# Changing a minibinder's interface with a HAD hydrolase, step by step

The target is a family IB HAD hydrolase.

Target sequence: MRTVVAFDFDGTLTTRDTFPAFIRFSLGFWRFAVGLALFAPMLVAMKGGFYPNWKAKQRVFSHFFKGMSVGRFDAYCEDFCRDRLPRMLRKQLLQTVREYTGGKYELCVVSASIDRWIRPWAETAGFTRLLCTEVETENGVLTGRFSTPNCYGTEKVRRLQSAYPDRKEYRLIAYGDSRGDREMLSYADEHYFINYK

Starting minibinder sequence: SHADDEWLLAFIAVLEKLAKKVNPEERKAVEELIKALREYIEYVNKIEDRDDDDESEEEKEKRKRLTIKAIEAYNYLMKLLFENWLKNQ

Computed backbone of the complex, before any changes:
């Protein structure tokens, strides 16, 4: 029986949210700061539960990246994974990931984060699947929209069920750190909650 | 862990830098916004960290009130910065 090991990304494999980090890294402090000022009321409303998280994140994504070529965006993603992301990763959990890579384990990321800025790292770290947010492209250009539902709560379970449909044929281990992981953690045969260090 | 806080915490960091570069009236408005944002984040995180996940009507109303307070502090600061910028044109 094979074992699937599912990891949330932001807050679990990383110590911080990669989305704002990616924007600041790729586009610089000034553009990031102006964007934060423009979106502050929406971000406050989002935190308070008065505005949908996925909608807010899509508006932010659109503001910074709509119209950018996929080639340029992917170059930023590669640079981010090489130059910034390593300092955001939880070293203790990375050791656990390395211990899984030699065995009968299949590693996946299940996250609301955008797959493109995870993938260059994930492939070298031994992950075989990313069940993450995907962005819409048209004619080689980012449209500013997401092409997948918000990967949160029950949606994480649905994504896992779609990727690994024969639940009885595998053991599931899950790592998460937030309320958005609750259903995935309950669905797993074994789970770990990352909220201490 | 509250990964979504990163957006508002980053905004607070921007505001802290701004506070060092503005006049005393503007600085006071920046500091009031920072205070409102920190109180708001702390309260919402406290609610989110509870095991029962149930939010009373009183707690919902406080969350709404803190949300409005933060937005009002933001609006006041933006208005003040804009009006002062116009005076210097």
């Amino acid at each position: 029986m094979r074992t699937v090991v599912a990891f949330d990304f932001d807050g679990t494999l990383t110590t911080r949210d990669t989305f704002p980090a990616f924007i600041r890294f790729s586009l610089g402090f000034w553009r990031f700061a102006v964007g934060l000022a423009l979106f502050a009321p929406m971000l406050v409303a989002m935190k308070g539960g008065f505005y949908p998280n996925w909608k807010a994140k899509q508006r932010v994504f659109s503001h910074f990246f709509k119209g950018m070529s996929v080639g340029r965006f992917d170059a930023y993603c590669e640079d981010f994974c090489r130059d910034r992301l390593p300092r955001m990763l939880r070293k203790q959990l990375l050791q656990t990931v390395r211990e899984y890579t030699g065995g009968k384990y299949e590693l996946c990321v299940v996250s609301a984060s955008i797959d493109r800025w995870i993938r260059p790292w994930a492939e070298t770290a031994g992950f075989t699947r990313l069940l993450c947010t995907e962005v819409e492209t048209e004619n080689g250009v980012l449209t500013g929209r997401f092409s997948t539902p918000n990967c949160y709560g029950t949606e994480k379970v649905r994504r896992l069920q779609s990727a690994y449909p024969d639940r009885k044929e595998y053991r599931l281990i899950a790592y998460g750190d937030s309320r958005g992981d609750r259903e995935m953690l309950s669905y797993a045969d074994e789970h770990y909650f990352i909220n201490y260090k | 862990s509250h990964a979504d806080d990163e957006w508002l915490l980053a905004f607070i960091a921007v505001l802290e830098k701004l506070a060092k570069k503005v006049n005393p009236e503007e600085r006071k408005a920046v500091e009031e916004l920072i205070k409102a944002l920190r109180e708001y984040i702390e309260y919402v995180n406290k609610i989110e960290d509870r095991d029962d996940d149930d939010e009373s009507e009183e707690e919902k109303e406080k969350r709404k009130r803190l949300t409005i307070k933060a937005i009002e502090a933001y609006n006041y600061l933006m208005k003040l910065l804009f009006e002062n910028w116009l005076k210097n044109q």

Every structure and binding outcome described here comes from computation rather than experiment.

## Step 1: E6Q/I71M

Compared with the starting design, E6Q/I71M produces far looser predicted binding. The binder's Glu6, on helix 1, lies against target Arg16 and Asp17, while its Ile71, on helix 3, meets target Val44. Glutamine removes a negative charge beside the arginine, and methionine replaces a branched side chain with a flexible one. The variant cannot be placed reliably on the target, and neither change can be singled out. Both are dropped.

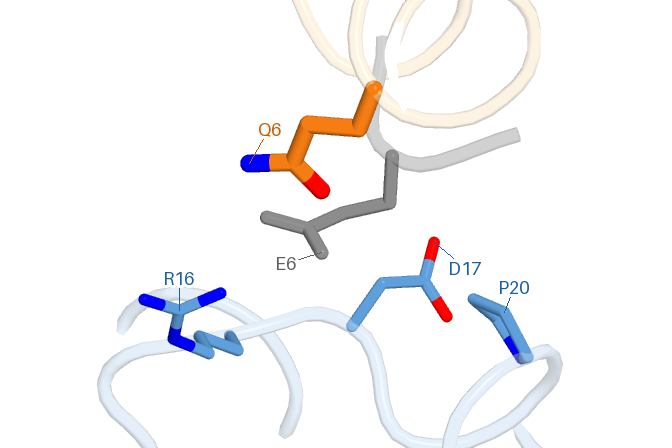
E6Q beside target Arg16, Asp17 and Pro20, with the old side chain in gray, the new one in orange and target residues in blue. Throughout, dashed lines are the polar contacts of just the one model drawn; the text follows the consensus of the predictions, so the two can differ.

## Step 2: E48D/Y74F

E48D/Y74F greatly weakens predicted affinity. On binder helix 2, Glu48 forms a salt bridge with target Lys47, and its backbone hydrogen-bonds to target Arg179. On helix 3, Tyr74 rests on target Ala40 and Pro41 and hydrogen-bonds to the backbone of target Ala37. Aspartate has a shorter reach and phenylalanine lacks the hydroxyl, so either change could matter, but no dependable model of the complex emerges. The starting design stays.

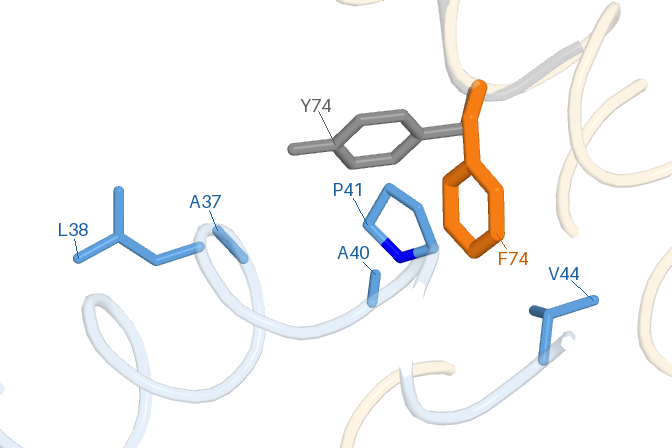
Y74F, laid onto the earlier design's pose, near target Ala37, Ala40 and Pro41.

## Step 3: A3M

According to the model, A3M probably enhances recognition of the target. Ala3, early in binder helix 1, only grazes target Asp17. Methionine extends across the target's loop residues Asp10, Gly11, Arg16 and Asp17. The gain likely comes from a long, adaptable side chain covering surface that a methyl group cannot reach. A3M is carried forward.

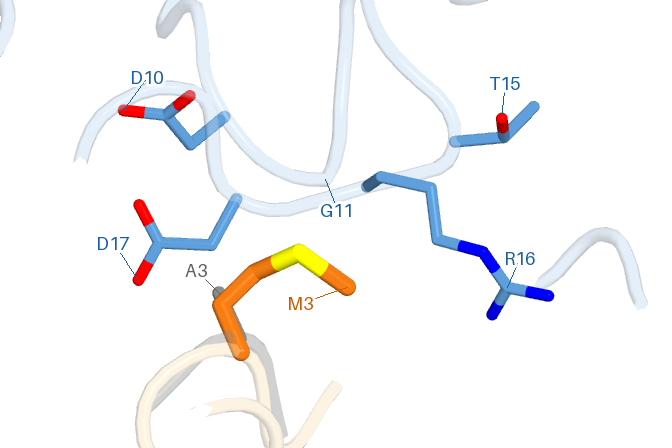
A3M among target Asp10, Gly11, Arg16 and Asp17.

## Step 4: T67V

For binding to the target, T67V is predicted to be strongly unfavorable. Thr67, on binder helix 3, sits against target Phe50. Valine has nearly the same shape, with a methyl in place of the hydroxyl, and might seem a good partner for an aromatic ring. Yet the variant has no trustworthy bound arrangement, and the contacts do not explain why. Thr67 stays.

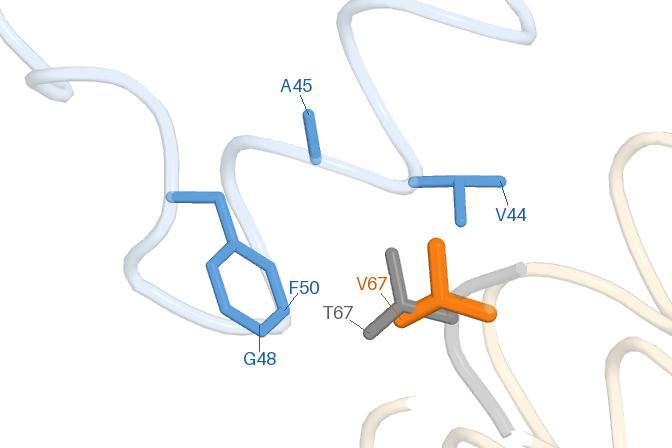
T67V near target Val44, Gly48 and Phe50.

## Step 5: D4A/W7F

Against the best design so far, D4A/W7F gives much looser modelled binding. On binder helix 1, Ala4 removes an acid from beside target Asp17, but gives up a salt bridge to target Lys57 and a hydrogen bond to target Asn53. Phe7 keeps tryptophan's hydrophobic partners on the target (Phe19, Pro20, Ile23, Leu43 and Val60) and adds Phe32 and Leu36.

Nearby, binder Met3 trades target Asp10 and Gly11 for other contacts, and binder Ser1 loses its hydrogen bond to target Asp177. The disturbed start of the helix may be responsible, though neither change is isolated. The pair is discarded.

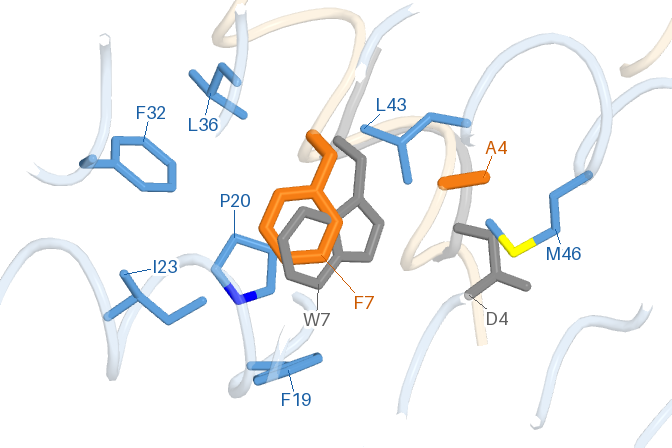
D4A/W7F with target Phe19, Phe32, Leu36, Leu43 and Met46.

## Step 6: W7F/I41L

W7F/I41L sharply lowers computed affinity. Binder Phe7 again adds target Phe32 and Leu36, and Leu41, on helix 2, lies against target Lys47, which isoleucine only brushes. However, the binder shifts on the target: its Met3 again leaves Asp10 and Gly11, and its Ser1 loses Asp177. This displacement may outweigh the local gains. The best design so far still carries only A3M.

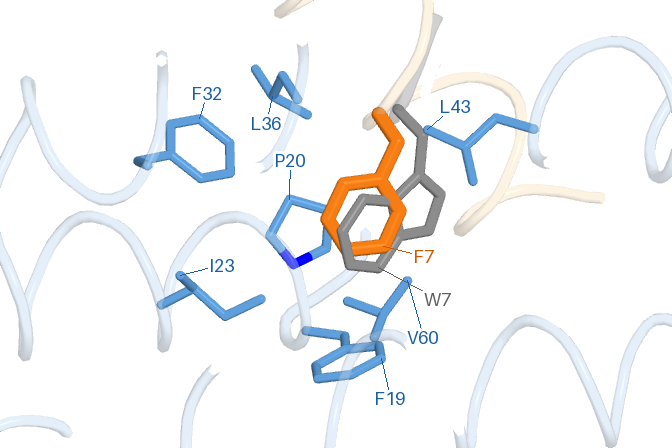
W7F surrounded by target Phe19, Ile23, Phe32, Leu36 and Val60.

## Step 7: E6D

In the model, E6D probably leaves recognition of the target intact. The shorter acid on binder helix 1 preserves glutamate's salt bridge with target Arg16 and its hydrogen bond to the backbone of target Asp17, although it no longer packs against the arginine. Elsewhere, binder Asp53 gains a salt bridge with target Arg179. Either acid appears to suit this loop, and Glu6 is retained.

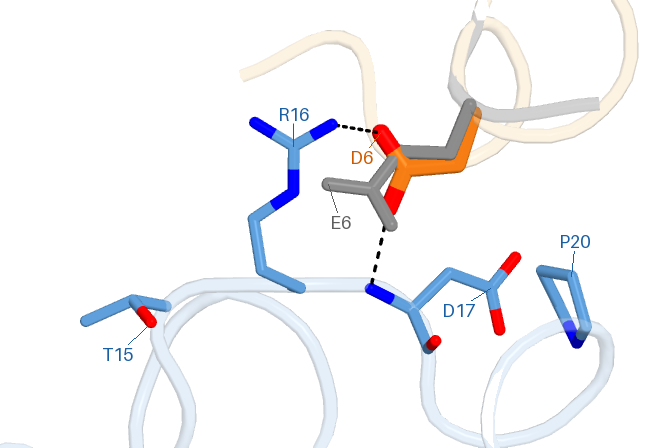
E6D next to target Thr15, Arg16 and Asp17.

## Step 8: W7F/Y40V

The predicted effect of W7F/Y40V on binding is favorable. Binder Phe7 makes the same broader hydrophobic contacts as before. On helix 2, Tyr40 lies against target Val44, Lys47 and Gly48 and hydrogen-bonds to the backbone there, whereas the small Val40 makes no lasting contact.

Binder Ser1 again loses its hydrogen bond, but this time Met3 stays on target Asp10 and Gly11. One possibility is that removing the bulky tyrosine lets the binder accommodate Phe7 without dislodging Met3. The credit belongs to the pair, and both changes join A3M in the best design so far.

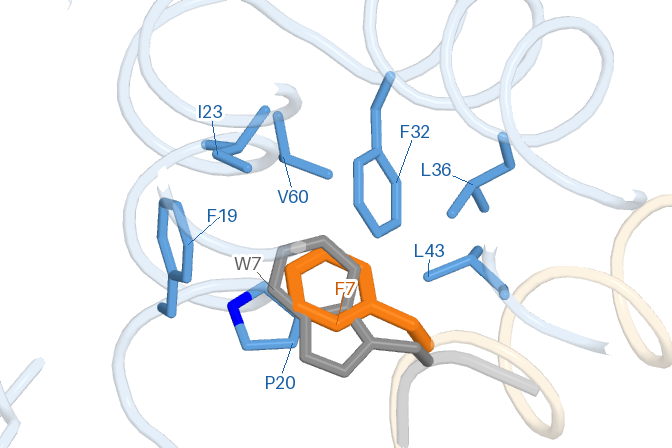
W7F amid target Phe19, Pro20, Phe32, Leu36 and Leu43.

## Step 9: V14N/I41L

Relative to the best design so far, V14N/I41L yields looser predicted binding. Val14, on binder helix 1, touches target Phe29 and Ala33, while asparagine keeps only Phe29. Binder Leu41 again settles against target Lys47. A polar amide on a nonpolar patch is a plausible cause, though this step alone cannot separate the changes. Neither is kept.

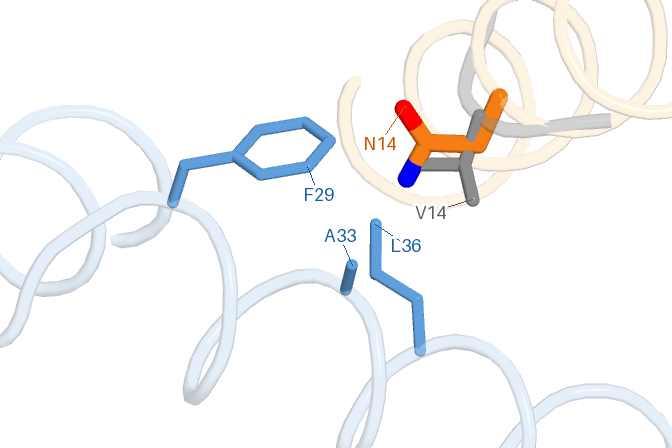
V14N facing target Phe29, Ala33 and Leu36.

## Step 10: I41L

I41L alone leaves computed affinity about where it is. Leucine makes fuller contact with target Lys47 than isoleucine does, and binder Asp4, Val40 and Glu48 also pick up contacts with that lysine, to no net benefit. This points to V14N as the likely source of the loss in step 9. Ile41 stays.

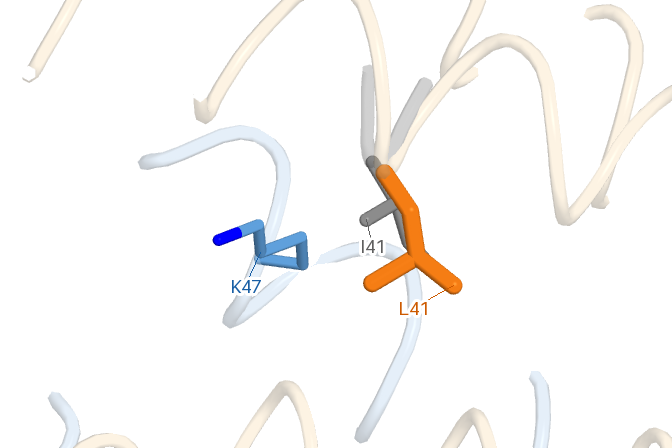
I41L beside target Lys47.

## Step 11: F7V/L8Y

The model suggests that F7V/L8Y severely impairs recognition. On binder helix 1, Phe7 occupies the target's hydrophobic patch, and Leu8 lies against target Leu43 and Lys47. Valine may be too short to fill the first site, and tyrosine may crowd the second. With no reliable placement of the variant, both ideas remain conjecture. The changes are dropped.

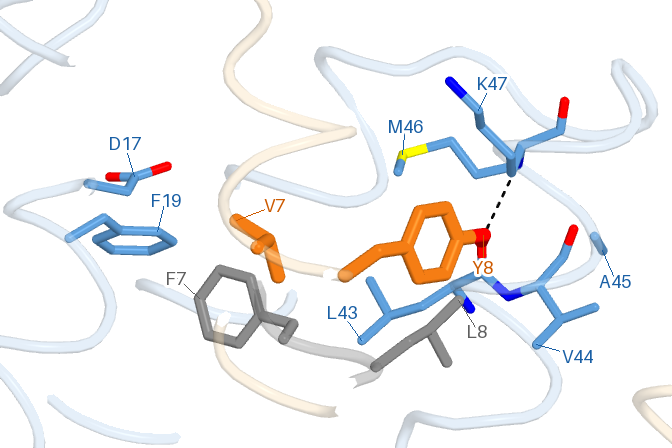
F7V/L8Y near target Phe19, Leu43, Val44 and Lys47.

## Step 12: D5N/N75H

For D5N/N75H, the prediction is essentially no effect on binding. On binder helix 1, Asn5 replaces aspartate's salt bridge to target Lys47 with a hydrogen bond. On helix 3, His75 just reaches target Pro41, where asparagine has no persistent contact. A neutral polar partner seems adequate for the lysine in this combination. Neither change is adopted.

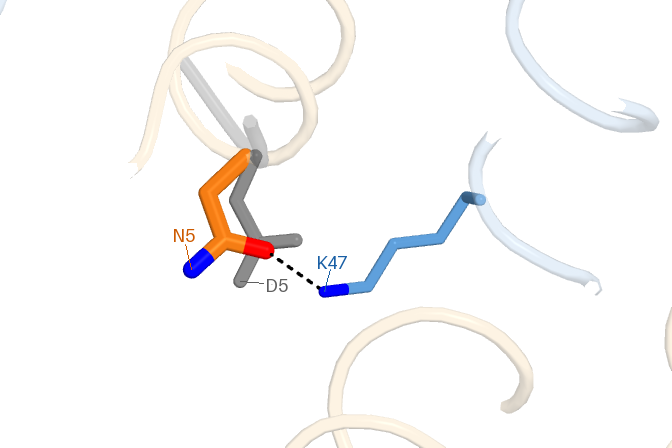
D5N next to target Lys47.

## Step 13: Y74L

Y74L produces far looser predicted binding than the best design so far. Leucine still meets target Ala40 and Pro41, but loses both the packing and the backbone hydrogen bond at target Ala37. Along binder helix 3, Arg63 also loses its hydrogen bond to target Gly48, and Ala70 leaves target Val44. Tyr74 may therefore help to position the whole helix, and it stays.

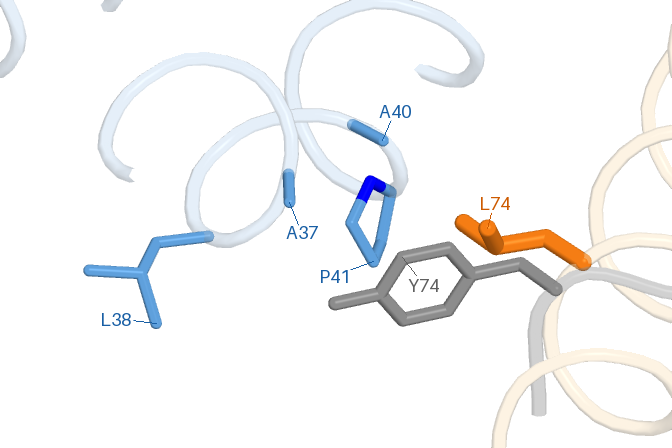
Y74L against target Ala37, Ala40 and Pro41.

## Step 14: L8V/I41V

L8V/I41V leaves modelled affinity roughly unchanged. Binder Val8 keeps target Leu43 but no longer reaches Lys47, which binder Val41 skims just as isoleucine does. Elsewhere, binder Ser1 and Met3 gain hydrogen bonds to the target's loops, while binder Ala70 loses target Val44. The smaller side chains seem tolerated together, but are not carried forward.

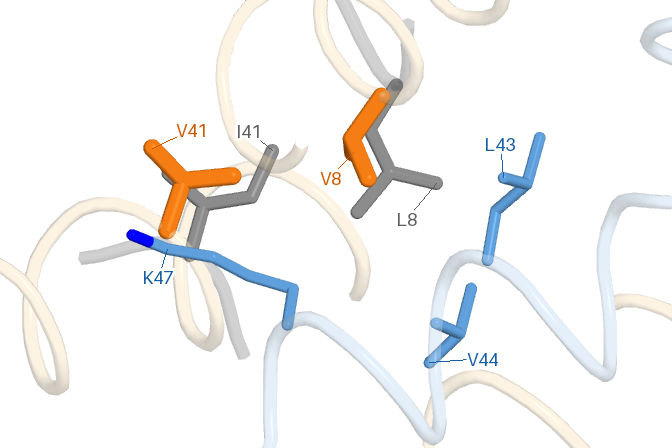
L8V/I41V with target Leu43, Val44 and Lys47.

## Step 15: I41D/Y74K

By the model's estimate, I41D/Y74K probably impairs recognition by a wide margin. Binder Asp41 turns a glancing contact with target Lys47 into a salt bridge. Binder Lys74, like leucine before it, keeps target Ala40 and Pro41 but loses Ala37. The binder's Leu8 and Phe11 also lose some packing. The parallel with step 13 casts suspicion on Y74K, although I41D is not tested alone. Both are discarded.

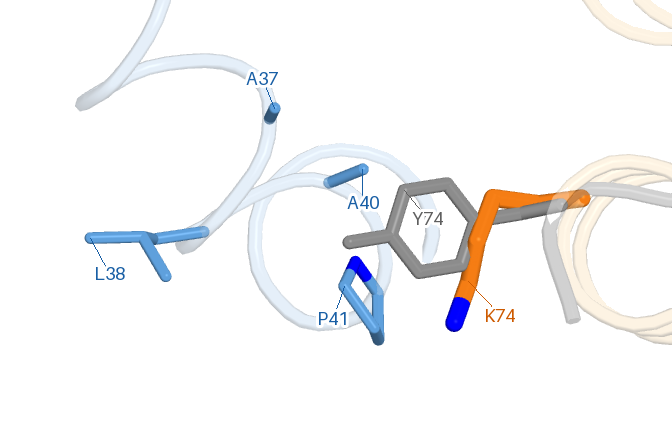
Y74K near target Ala37, Ala40 and Pro41.

## Step 16: L37R

The computed effect of L37R on binding is strongly unfavorable. Leu37, on binder helix 2, has only marginal contact with target Val44, yet the arginine variant cannot be placed with any certainty. So slight a contact does not explain the result. A long, charged side chain might disturb the binder's own packing or sit poorly by the nonpolar valine. Leu37 stays.

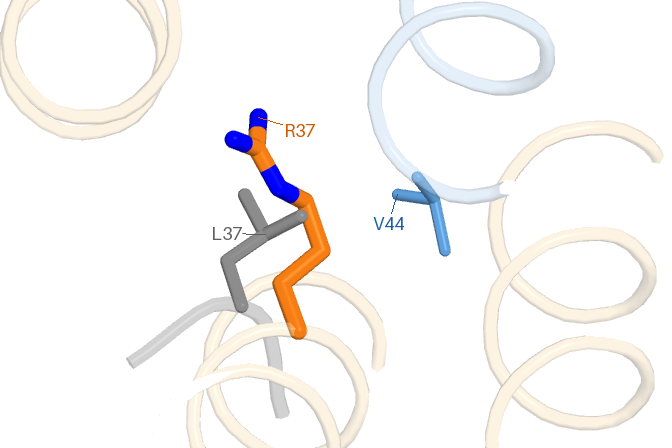
L37R beside target Val44.

## Step 17: F7M

F7M gives predicted binding about equivalent to the best design so far. Binder Met7 retains target Pro20, Phe32, Leu36, Leu43 and Val60 while losing Phe19 and Ile23, and the backbone of binder Met3 gains a hydrogen bond to target Asp17. The patch appears to accept a sizeable hydrophobic side chain even without a ring. Phe7 is retained.

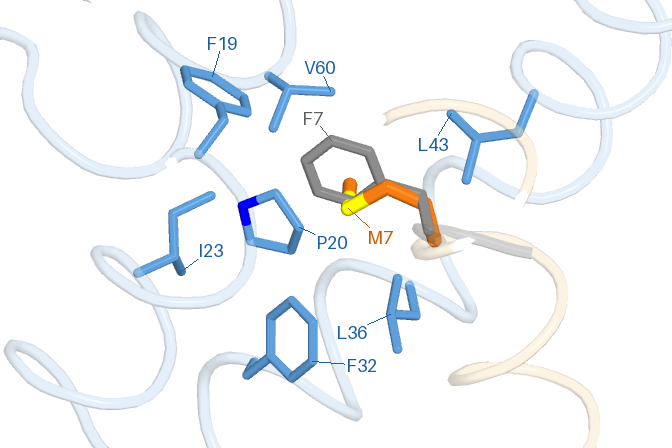
F7M among target Pro20, Phe32, Leu36, Leu43 and Val60.

## Step 18: Y74W

Y74W leaves expected affinity much as it is. Binder Trp74 rests on target Ala40 and Pro41 and preserves the hydrogen bond to the backbone of target Ala37, presumably through its ring NH. Binder Ile71 also gains contact with target Pro41. The variants carrying phenylalanine, leucine or lysine here all fare much worse, which suggests that the site suits a ring bearing a hydrogen-bond donor. Tyr74 stays.

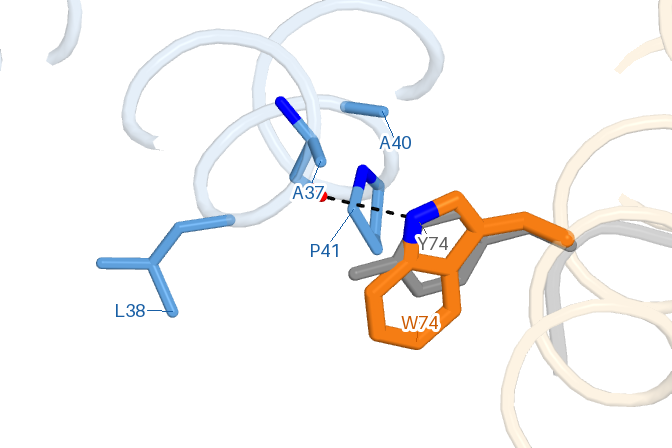
Y74W against target Ala37, Leu38, Ala40 and Pro41.

## What this target wants from a binder

The best design overall carries A3M/W7F/Y40V. It is predicted to bind far better than the starting design, and its interface is modelled with confidence.

Final sequence: SHMDDEFLLAFIAVLEKLAKKVNPEERKAVEELIKALREVIEYVNKIEDRDDDDESEEEKEKRKRLTIKAIEAYNYLMKLLFENWLKNQ

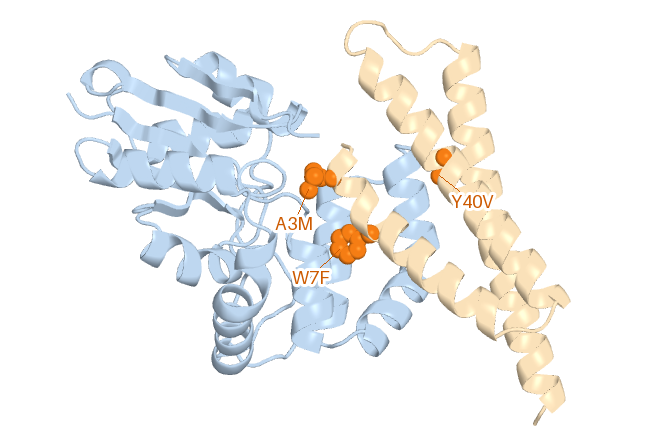
The final complex, with the target in pale blue, the binder in pale orange and side chains that differ from the start as orange spheres.

On binder helix 1, the predictions favor a hydrophobic face edged with polar residues. A long methionine at position 3 covers the target's loops around Asp10 and Asp17. Binder position 7 suits phenylalanine or methionine, with the caveat that replacing tryptophan pays off only alongside Y40V among the pairs tried. The binder's Leu8, Ala10, Phe11 and Val14 continue the nonpolar face. Either acid works at binder position 6, beside target Arg16, and aspartate or asparagine at position 5 can partner target Lys47.

On binder helix 3, the predictions favor threonine at position 67, against target Phe50, and tyrosine or tryptophan at position 74, bonded to the backbone of target Ala37. On helix 2, position 41 accepts similar aliphatic side chains without gain.

The predictions argue against arginine at binder position 37, valine at 67 and side chains at 74 that lose the hydrogen bond, and probably against a polar residue at 14. They also disfavor the pairs E6Q/I71M and F7V/L8Y, and combinations that pull binder Met3 away from target Asp10 and Gly11.